Antibody Fv variants against a bacterial S4 domain protein

The target was a bacterial RNA-binding S4 domain-containing protein, possibly represented by just one domain. Its site combined loops rich in basic residues with helices bearing hydrophobic and acidic side chains.

Target sequence: MSNVTAPGSVRVDSWIWAVRVLKTRSAATAASKAGHVRVNDERAKAAQPVRIGDEVRVRTGEGERILIVRRLIVKRVSAPVAAECFEDLTPPPPPREERVLTAVRDRGAGRPTKKDRRDIDRLLGEHPGP

Starting Fv: VH: EVQLVQSGAEVKKPGSSVKVSCKASGGTFSKYFISWVRQAPGQGLEWMGVILLILGFINYAQKFQGRVTITADESTSTAYMELSSLRSEDTAVYYCARSPEPLGYPNPAYWGQGTLVTVSS VL: NFMLTQPHSVSESPGKTVTISCTRSSGSIDDEPVQWYQQRPGSAPTTVIYENNKRPSGVPDRFSGSIDSSSNSASLTISGLKTEDEADYYCQSDGSNGLYAVFGGGTKLTVL

This is the structural model for those sequences.
């Protein structure tokens, strides 16, 4: 029972679409075919499996995104939910575009509790990692 | 069955504040987006903001930034929207709405009955 | 930011079919899922279509949704029109990376 896991892997093109790195599934597939997607420092095909802990790099028209996979999802979600599926290592862009709608965390709402994190993990199929 | 029950109608003076409550049935609502949408008389729907309590996520429409505060209390399954510095153009029916699925997208799926707020001198 | 433009009103006879359009002003209609809400006079909105073309439980299959990428629009189609379908209808999609909701201006459907 300690080894109950979500799906072991997800196609990289599906994953980068699902976490909103690219807007459409076909754009994600095209980026992979064009050599704009790397997994663990190697060029990845569209069907390349990704797993929790993998590093995914995606070159877009807006620059390169650098993400560590935290959760394996196959259905596209909204931005705040997508942010829970990866650790974002992308360097901040140069200060040319400073007006960005950002999430505002209400201090009264508090941080997720340990119970909340377990509920999030279950709902998203997160791997029970270290 | 999902039900959202909102607080009753209010009459407010310009410059004051109003706090509308939205109580969700059926246990913990913290996993779902709760949106706030208003509708002035004879007008369309206007999005005000959203909370997803389990992630500590809140976002406001730019028009209301600085005047609106959205909070939630998981122990009572109640979300709140407070609008300050009220003006006559803030007269509207205020709705809360819950998303259809835990996490996912914030799109409204289940709506409260609405709370009429009238701002007049 | 973008707008969703709907016709102000449409009308059609009972038993016929009506289509209500929802055109996105900038960016692609394909970027985010589209919802449709029905609002009868004096009532809160209810969802009739979500995620472009899906119906919540209890919504009859004569309500359907579609996307037309070439015209950058979504459509709500109501077939077998009934007098109880007379209502205001709103489309909705998300703006800027899914951070906020955008509603169309609404369409008053009259069933004659």
């Amino acid at each position: 029972m300690s080894n109950v896991t979500a799906p072991g892997s997800v196609r990289v093109d599906s994953w980068i679409w699902a976490v909103r790195v690219l807007k459409t599934r076909s754009a994600a597939t095209a980026a992979s075919k064009a050599g704009h997607v790397r997994v663990n420092d190697e060029r990845a095909k569209a069907a390349q499996p990704v797993r929790i802990g993998d590093e995914v790099r995606v070159r877009t028209g807006e620059g390169e995104r650098i993400l560590i996979v935290r959760r394996l999802i196959v259905k596209r979600v909204s931005a705040p939910v997508a942010a829970e599926c990866f650790e974002d290592l992308t360097p901040p862009p140069p200060p040319r575009e400073e007006r960005v709608l950002t999430a505002v965390r209400d201090r009264g709402a508090g941080r997720p509790t340990k119970k909340d994190r377990r509920d999030i993990d279950r709902l998203l199929g997160e791997h029970p990692g270290p | 069955e999902v039900q959202l029950v909102q607080s009753g109608a209010e009459v407010k003076k310009p410059g004051s504040s109003v706090k509308v409550s939205c109580k969700a049935s059926g246990g913990t609502f913290s996993k779902y987006f709760i949106s706030w949408v208003r509708q002035a008389p004879g007008q369309g729907l206007e999005w005000m903001g959203v909370i997803l309590l389990i992630l500590g996520f809140i976002n406001y429409a730019q028009k209301f930034q600085g005047r609106v505060t959205i909070t939630a209390d998981e122990s009572t399954s109640t979300a709140y929207m407070e609008l300050s510095s009220l003006r006559s153009e803030d007269t509207a029916v205020y709705y809360c709405a819950r998303s259809p699925e835990p996490l996912g997208y914030p799109n409204p799926a289940y709506w409260g009955q609405g709370t009429l707020v009238t701002v007049s001198s | 930011n973008f707008m969703l433009t709907q016709p102000h009103s449409v009308s059609e006879s009972p038993g016929k079919t009506v289509t209500i359009s929802c055109t996105r002003s900038s960016g692609s209609i394909d970027d985010e899922p589209v919802q449709w809400y029905q609002q009868r006079p004096g009532s809160a909105p209810t969802t009739v279509i979500y995620e472009n073309n899906k119906r919540p439980s209890g919504v009859p299959d004569r309500f359907s949704g579609s996307i037309d990428s070439s015209s950058n629009s979504a459509s709500l189609t109501i077939s077998g029109l009934k007098t109880e379908d007379e209502a205001d209808y709103y489309c909705q999609s998300d703006g800027s990376n899914g951070l906020y909701a955008v509603f169309g201006g609404g369409t008053k459907l009259t069933v004659l």

Numbering runs sequentially along each chain. Binder residues are marked HC (heavy chain) or LC (light chain), and unmarked residues belong to the target. All structures, and the effects of all substitutions, were predicted by computer rather than measured.

In the starting model, the HC loops lay against Pro80, Val81, Ile120, Leu123 and Leu124, while CDR-H3 also followed the loop from Arg76 to Ser78. Acidic LC residues paired with Arg20, Lys23 and Lys75. Each variant was built on, and compared with, the best design so far, called the baseline.

1. HC I58V+E101D shortened two side chains: HC Ile58 in CDR-H2, which grazed Ala103 and Val104, and HC Glu101 in CDR-H3, which grazed Lys75. The variant scored about level with the baseline and was not kept. HC Val58 had no steady contact, HC Asp101 still brushed Lys75, and a shift in pose cost HC Lys31 and HC Ile54 some packing. Marginal contacts at both substituted positions may explain the tolerance.

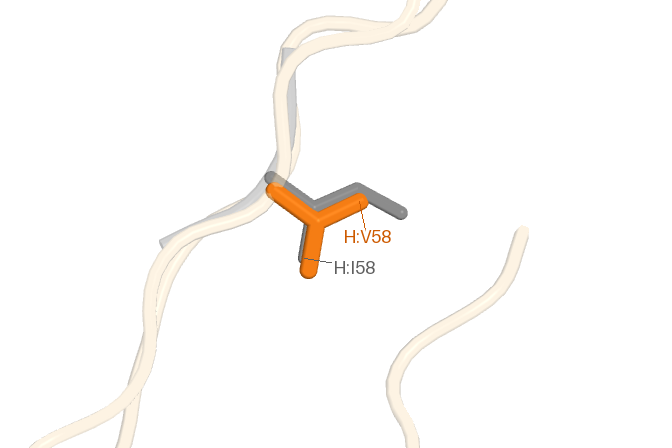
HC I58V, with no target residue near enough to draw; in the close-ups, old side chains are gray, new ones orange and target residues blue. In every panel, a dashed line is a polar contact in that particular model; some don't hold up in repeat predictions, and the text doesn't count them.

2. HC F57R+N59R put two arginines into CDR-H2, where HC Phe57 had rested on Pro80 and HC Asn59 had no steady partner. The pair scored below the baseline and was dropped. The complex could not be modelled reliably, so the new contacts were unknown. Aromatic rings stack well on proline, and losing that fit was one plausible cause.

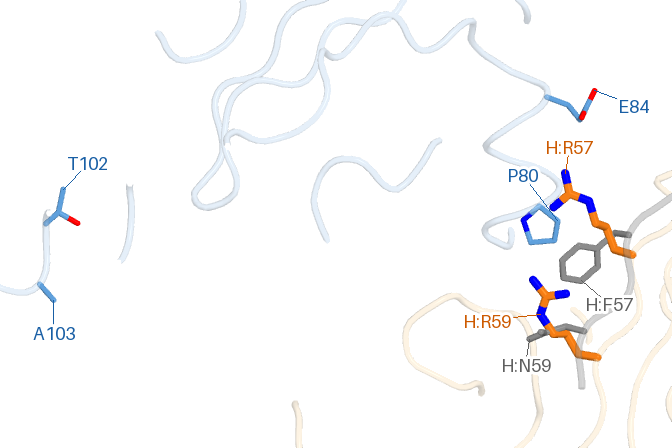
HC F57R+N59R with target Pro80, Glu84, Thr102 and Ala103.

3. HC P102V + LC E32Q altered a CDR-H3 proline that touched Leu123 and a CDR-L1 glutamate that formed a salt bridge with Arg20. This variant scored far below the baseline and gave no dependable pose. Valine may have loosened the loop, and glutamine cannot offset an arginine's charge, but the two effects were not separated.

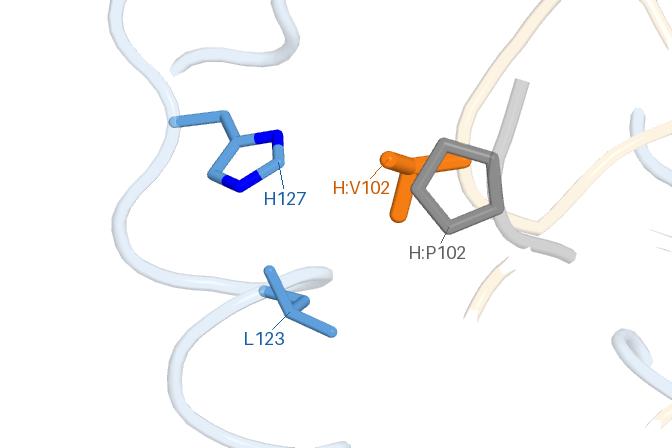
HC P102V with target Leu123 and His127.

4. HC L53G+L55K + LC P33S changed CDR-H2 and CDR-L1. HC Leu55 had nestled against Val81, Glu84 and Ile120, whereas HC Leu53 only brushed Ala109 and LC Pro33 made no lasting contact. The result scored far below the baseline, and its placement was uncertain. Lysine might pair with Glu84, but its charge probably suited the two hydrophobic neighbours poorly. Adding glycine and removing proline could also have made the loops more flexible.

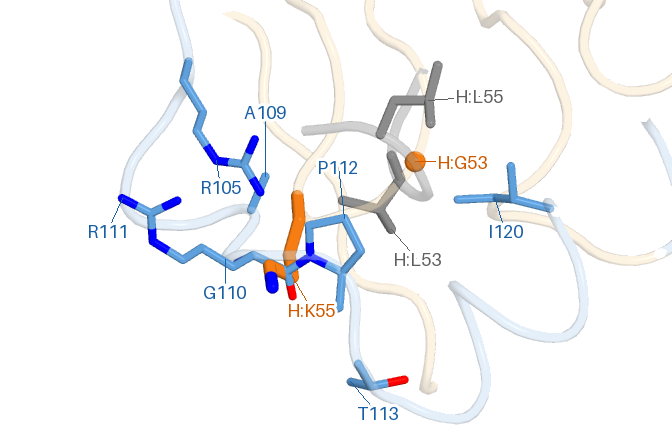
HC L53G+L55K overlaid on the earlier pose, with target residues including Ala109, Pro112 and Ile120.

5. LC N97D+L99T lay in CDR-L3, where LC Asn97 made a backbone hydrogen bond to Arg20 and LC Leu99 skimmed Ala79 and Pro80. It scored above the baseline and replaced it. LC Asp97 exchanged the Arg20 bond for packing and a backbone-to-backbone hydrogen bond with Ala79, and LC Thr99 settled on Pro80. This closer fit to the helix apparently outweighed the loss of HC Lys31 packing against Asp119.

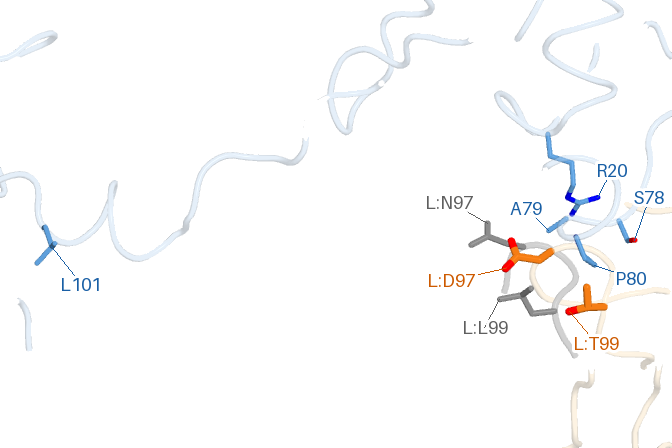
LC N97D+L99T with target Arg20, Ser78, Ala79, Pro80 and Leu101.

6. HC E101Y+L103T + LC D31E changed three contacting residues. In the baseline, HC Glu101 formed a salt bridge with Lys75, HC Leu103 lay against Val81, and LC Asp31 in CDR-L1 paired with Lys23. The combination scored far below the baseline, with no trustworthy pose. CDR-H3 had given up both a complementary charge and a hydrophobic side chain, either of which could have mattered.

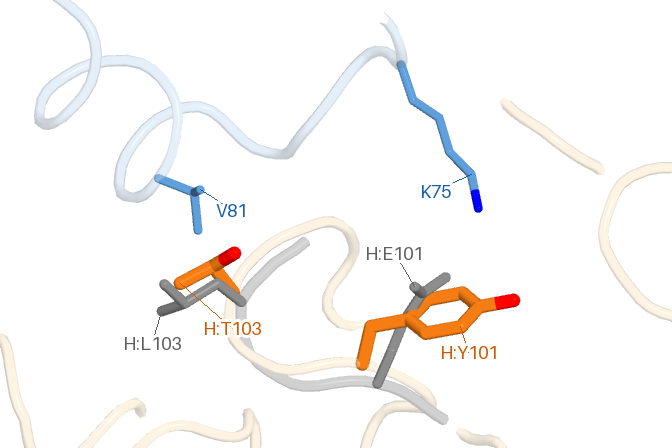
HC E101Y+L103T overlaid on the earlier pose, with target Lys75 and Val81.

7. LC D31E alone lengthened the acidic side chain that paired with Lys23. Scoring above the baseline, it was carried forward. LC Glu31 leaned on Lys23 without the earlier salt bridge, so the contacts did not readily explain the gain. The result did point to the HC substitutions as the likely trouble in variant 6.

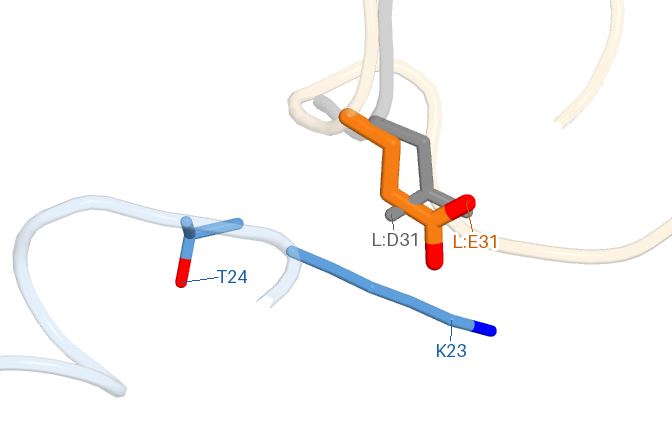
LC D31E with target Lys23 and Thr24.

8. LC D97N restored asparagine where aspartate had packed against Ala79 and bonded to its backbone. The variant scored about the same as the baseline, which stayed in place. LC Asn97 kept both Ala79 contacts and regained the backbone bond to Arg20, while HC Glu74 came near the like-charged Asp116. A charge at LC position 97 thus seemed dispensable, hinting that LC L99T had mattered more in variant 5.

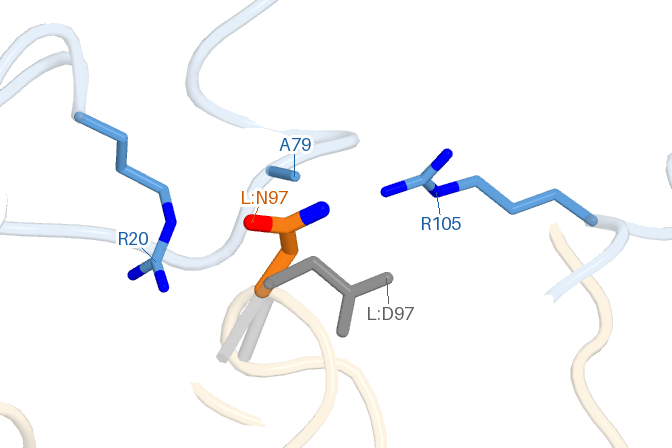
LC D97N with target Arg20, Ala79 and Arg105.

9. HC F57P replaced the CDR-H2 ring that rested on Pro80. This single substitution scored far below the baseline. HC Pro57 found no steady partner, the pose moved, and HC Leu55 came away from Val81 and Glu84. Together with variant 2, this suggested that the aromatic ring helped seat the loop, although proline may also have distorted the backbone.

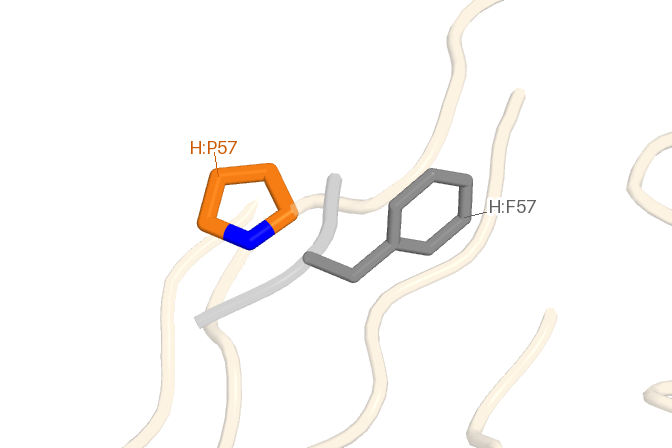
HC F57P, with no target residue near enough to draw.

10. HC Y105N + LC D94L+D97N changed both CDR3 loops. HC Tyr105 had hydrogen-bonded to Arg20 and Arg76 and lain along Arg76 and Val77; LC Asp94 had no steady contact, and LC Asp97 held Ala79. The variant scored above the baseline and took its place. HC Asn105 kept the Arg20 bond and Val77 packing and bonded to the backbone of Arg76 and Ser78. LC Leu94 only grazed Arg20, while the LC Asn97 backbone bonded to Arg20 and Ala79. Elsewhere, HC Lys31 gained a salt bridge with Asp119 and LC Thr99 lost its Pro80 packing. A short amide plausibly suited the target's exposed loop backbone, but its effect was not separated from that of LC D94L.

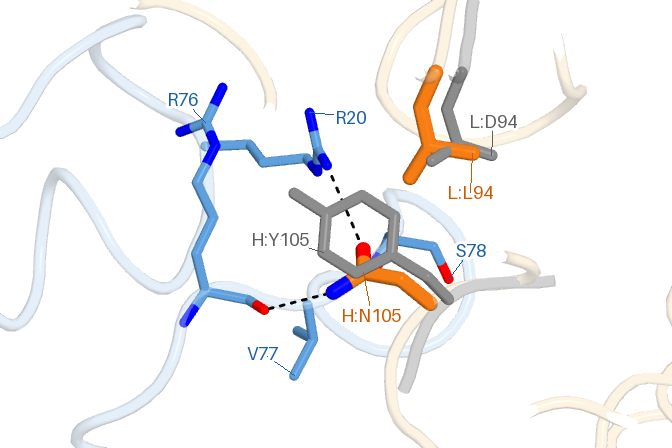
HC Y105N + LC D94L with target Arg20, Arg76, Val77 and Ser78.

11. LC D30P+E31Q removed two CDR-L1 acids, the first brushing Thr24 and the second lying against Lys23. It scored below the baseline. Both contacts persisted, while Ser78 lost one hydrogen bond with HC Gly104 and gained one with LC Gly98. Less negative charge beside a basic loop was a possible cause, as was the backbone constraint of proline.

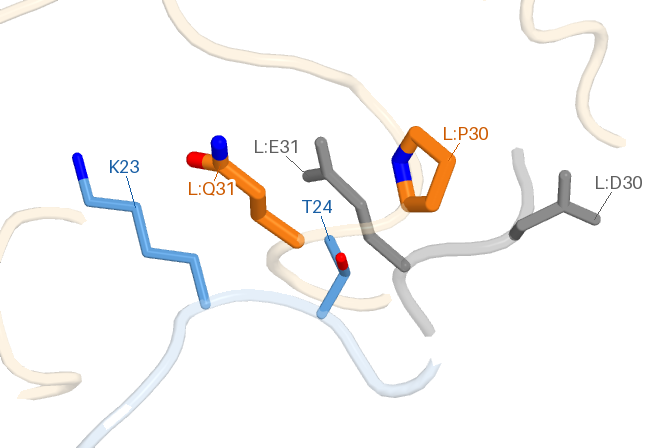
LC D30P+E31Q with target Lys23 and Thr24.

12. HC L55Y+G104Y introduced two large rings. HC Leu55 had touched Val81, Glu84 and Ile120, and HC Gly104 in CDR-H3 had bonded through its backbone to Ser78. The pair scored below the baseline. HC Tyr55 lost Ile120, and HC Tyr104 reached Lys75 but kept only the backbone-to-backbone bond with Ser78. HC Leu103 also lost Val81, and HC Asn105 its Arg20 bond, suggesting that the added bulk displaced neighbours.

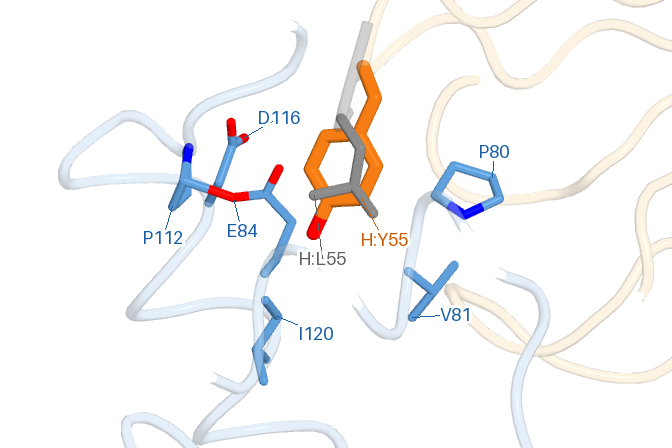
HC L55Y with target residues including Pro80, Val81, Glu84 and Ile120.

13. HC F33L exchanged the CDR-H1 phenylalanine that pressed against Ser78 and Val81. The leucine variant scored below the baseline. HC Leu33 merely skimmed Ser78, so hydrophobic character alone seemed insufficient without the ring's reach.

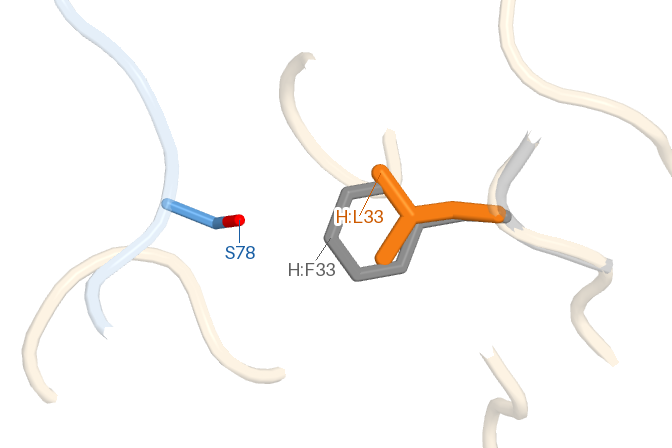
HC F33L with target Ser78.

14. HC L55E+L103H made two leucines polar. Both had contacted Val81 and Ile120, with HC Leu55 also meeting Glu84 and HC Leu103 covering Leu123 and Leu124. This variant scored below the baseline. In a shifted pose, HC Glu55 sat against the like-charged Glu84, and HC His103 retained only Val81. Charge repulsion and lost hydrophobic packing were both likely contributors.

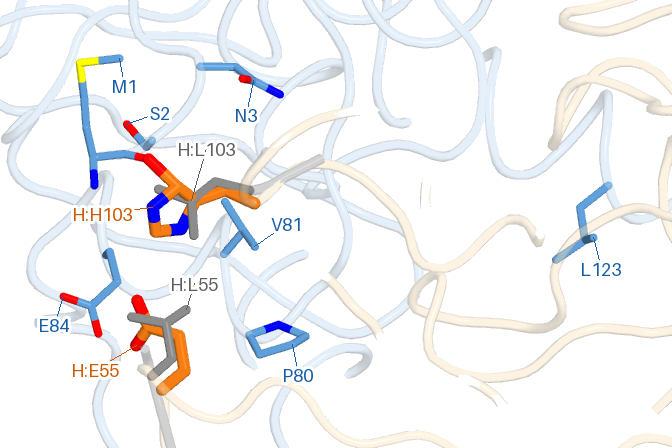
HC L55E+L103H with target residues including Pro80, Val81, Glu84 and Leu123.

15. HC F57H+G104Q + LC N97L altered the ring on Pro80, the glycine bonded to Ser78, and the asparagine bonded to Arg20 and Ala79. Together they scored far below the baseline. HC His57 still met Pro80, and the backbone-to-backbone bonds with Ser78 and Ala79 survived. However, HC Gln104 lacked the other Ser78 bond, Arg20 lost its bonds to LC position 97 and HC Asn105, and HC Leu103 left Val81. The resemblance to variant 12 suggested crowding at HC position 104, though no variant tested it alone.

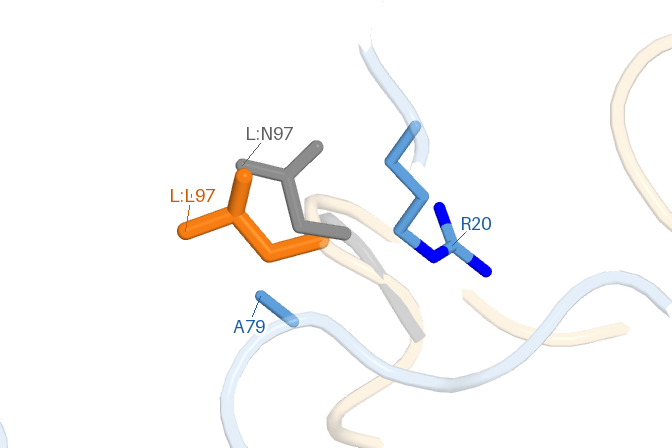
LC N97L with target Arg20 and Ala79.

The best design was variant 10, which scored far above the start and had a confidently predicted interface. It carried HC Y105N + LC D31E+D94L+L99T, with LC position 97 back at asparagine.

Final Fv: VH: EVQLVQSGAEVKKPGSSVKVSCKASGGTFSKYFISWVRQAPGQGLEWMGVILLILGFINYAQKFQGRVTITADESTSTAYMELSSLRSEDTAVYYCARSPEPLGNPNPAYWGQGTLVTVSS VL: NFMLTQPHSVSESPGKTVTISCTRSSGSIDEEPVQWYQQRPGSAPTTVIYENNKRPSGVPDRFSGSIDSSSNSASLTISGLKTEDEADYYCQSLGSNGTYAVFGGGTKLTVL

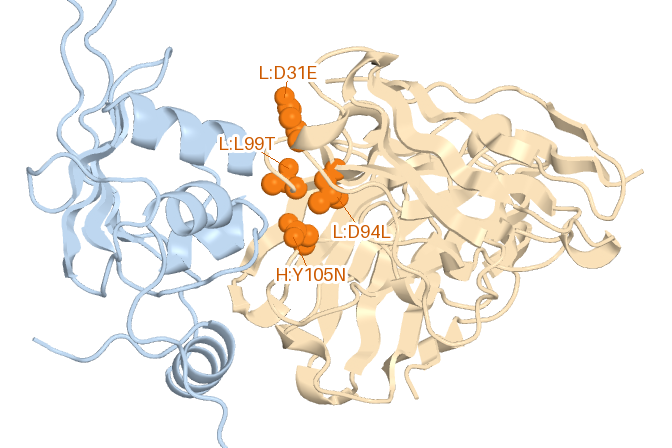
The final complex, with the target pale blue, the binder pale orange and side chains that differ from the start as orange spheres.

Against the target's helices, the predictions favored hydrophobic side chains: phenylalanine at HC 33 by Val81 and at HC 57 on Pro80, and leucine at HC 55 and HC 103 against Val81 and Ile120. Single substitutions supported the phenylalanines, whereas the evidence for the leucines, and for HC Pro102 on Leu123, came from combinations.

From Arg76 to Ala79, they favored compact residues and hydrogen bonds to the target's backbone, supplied by HC Gly104, HC Asn105 and either asparagine or aspartate at LC 97. LC Leu94 and LC Thr99 accompanied gains without being tested alone. The basic loops were best matched by acids, with HC Glu101 at Lys75, LC Glu32 at Arg20 and Arg76, and glutamate rather than aspartate at LC 31 beside Lys23. The predictions disfavored variants that neutralized these acids, put polar or charged groups on the hydrophobic patch, replaced either phenylalanine, or added bulk at HC 104.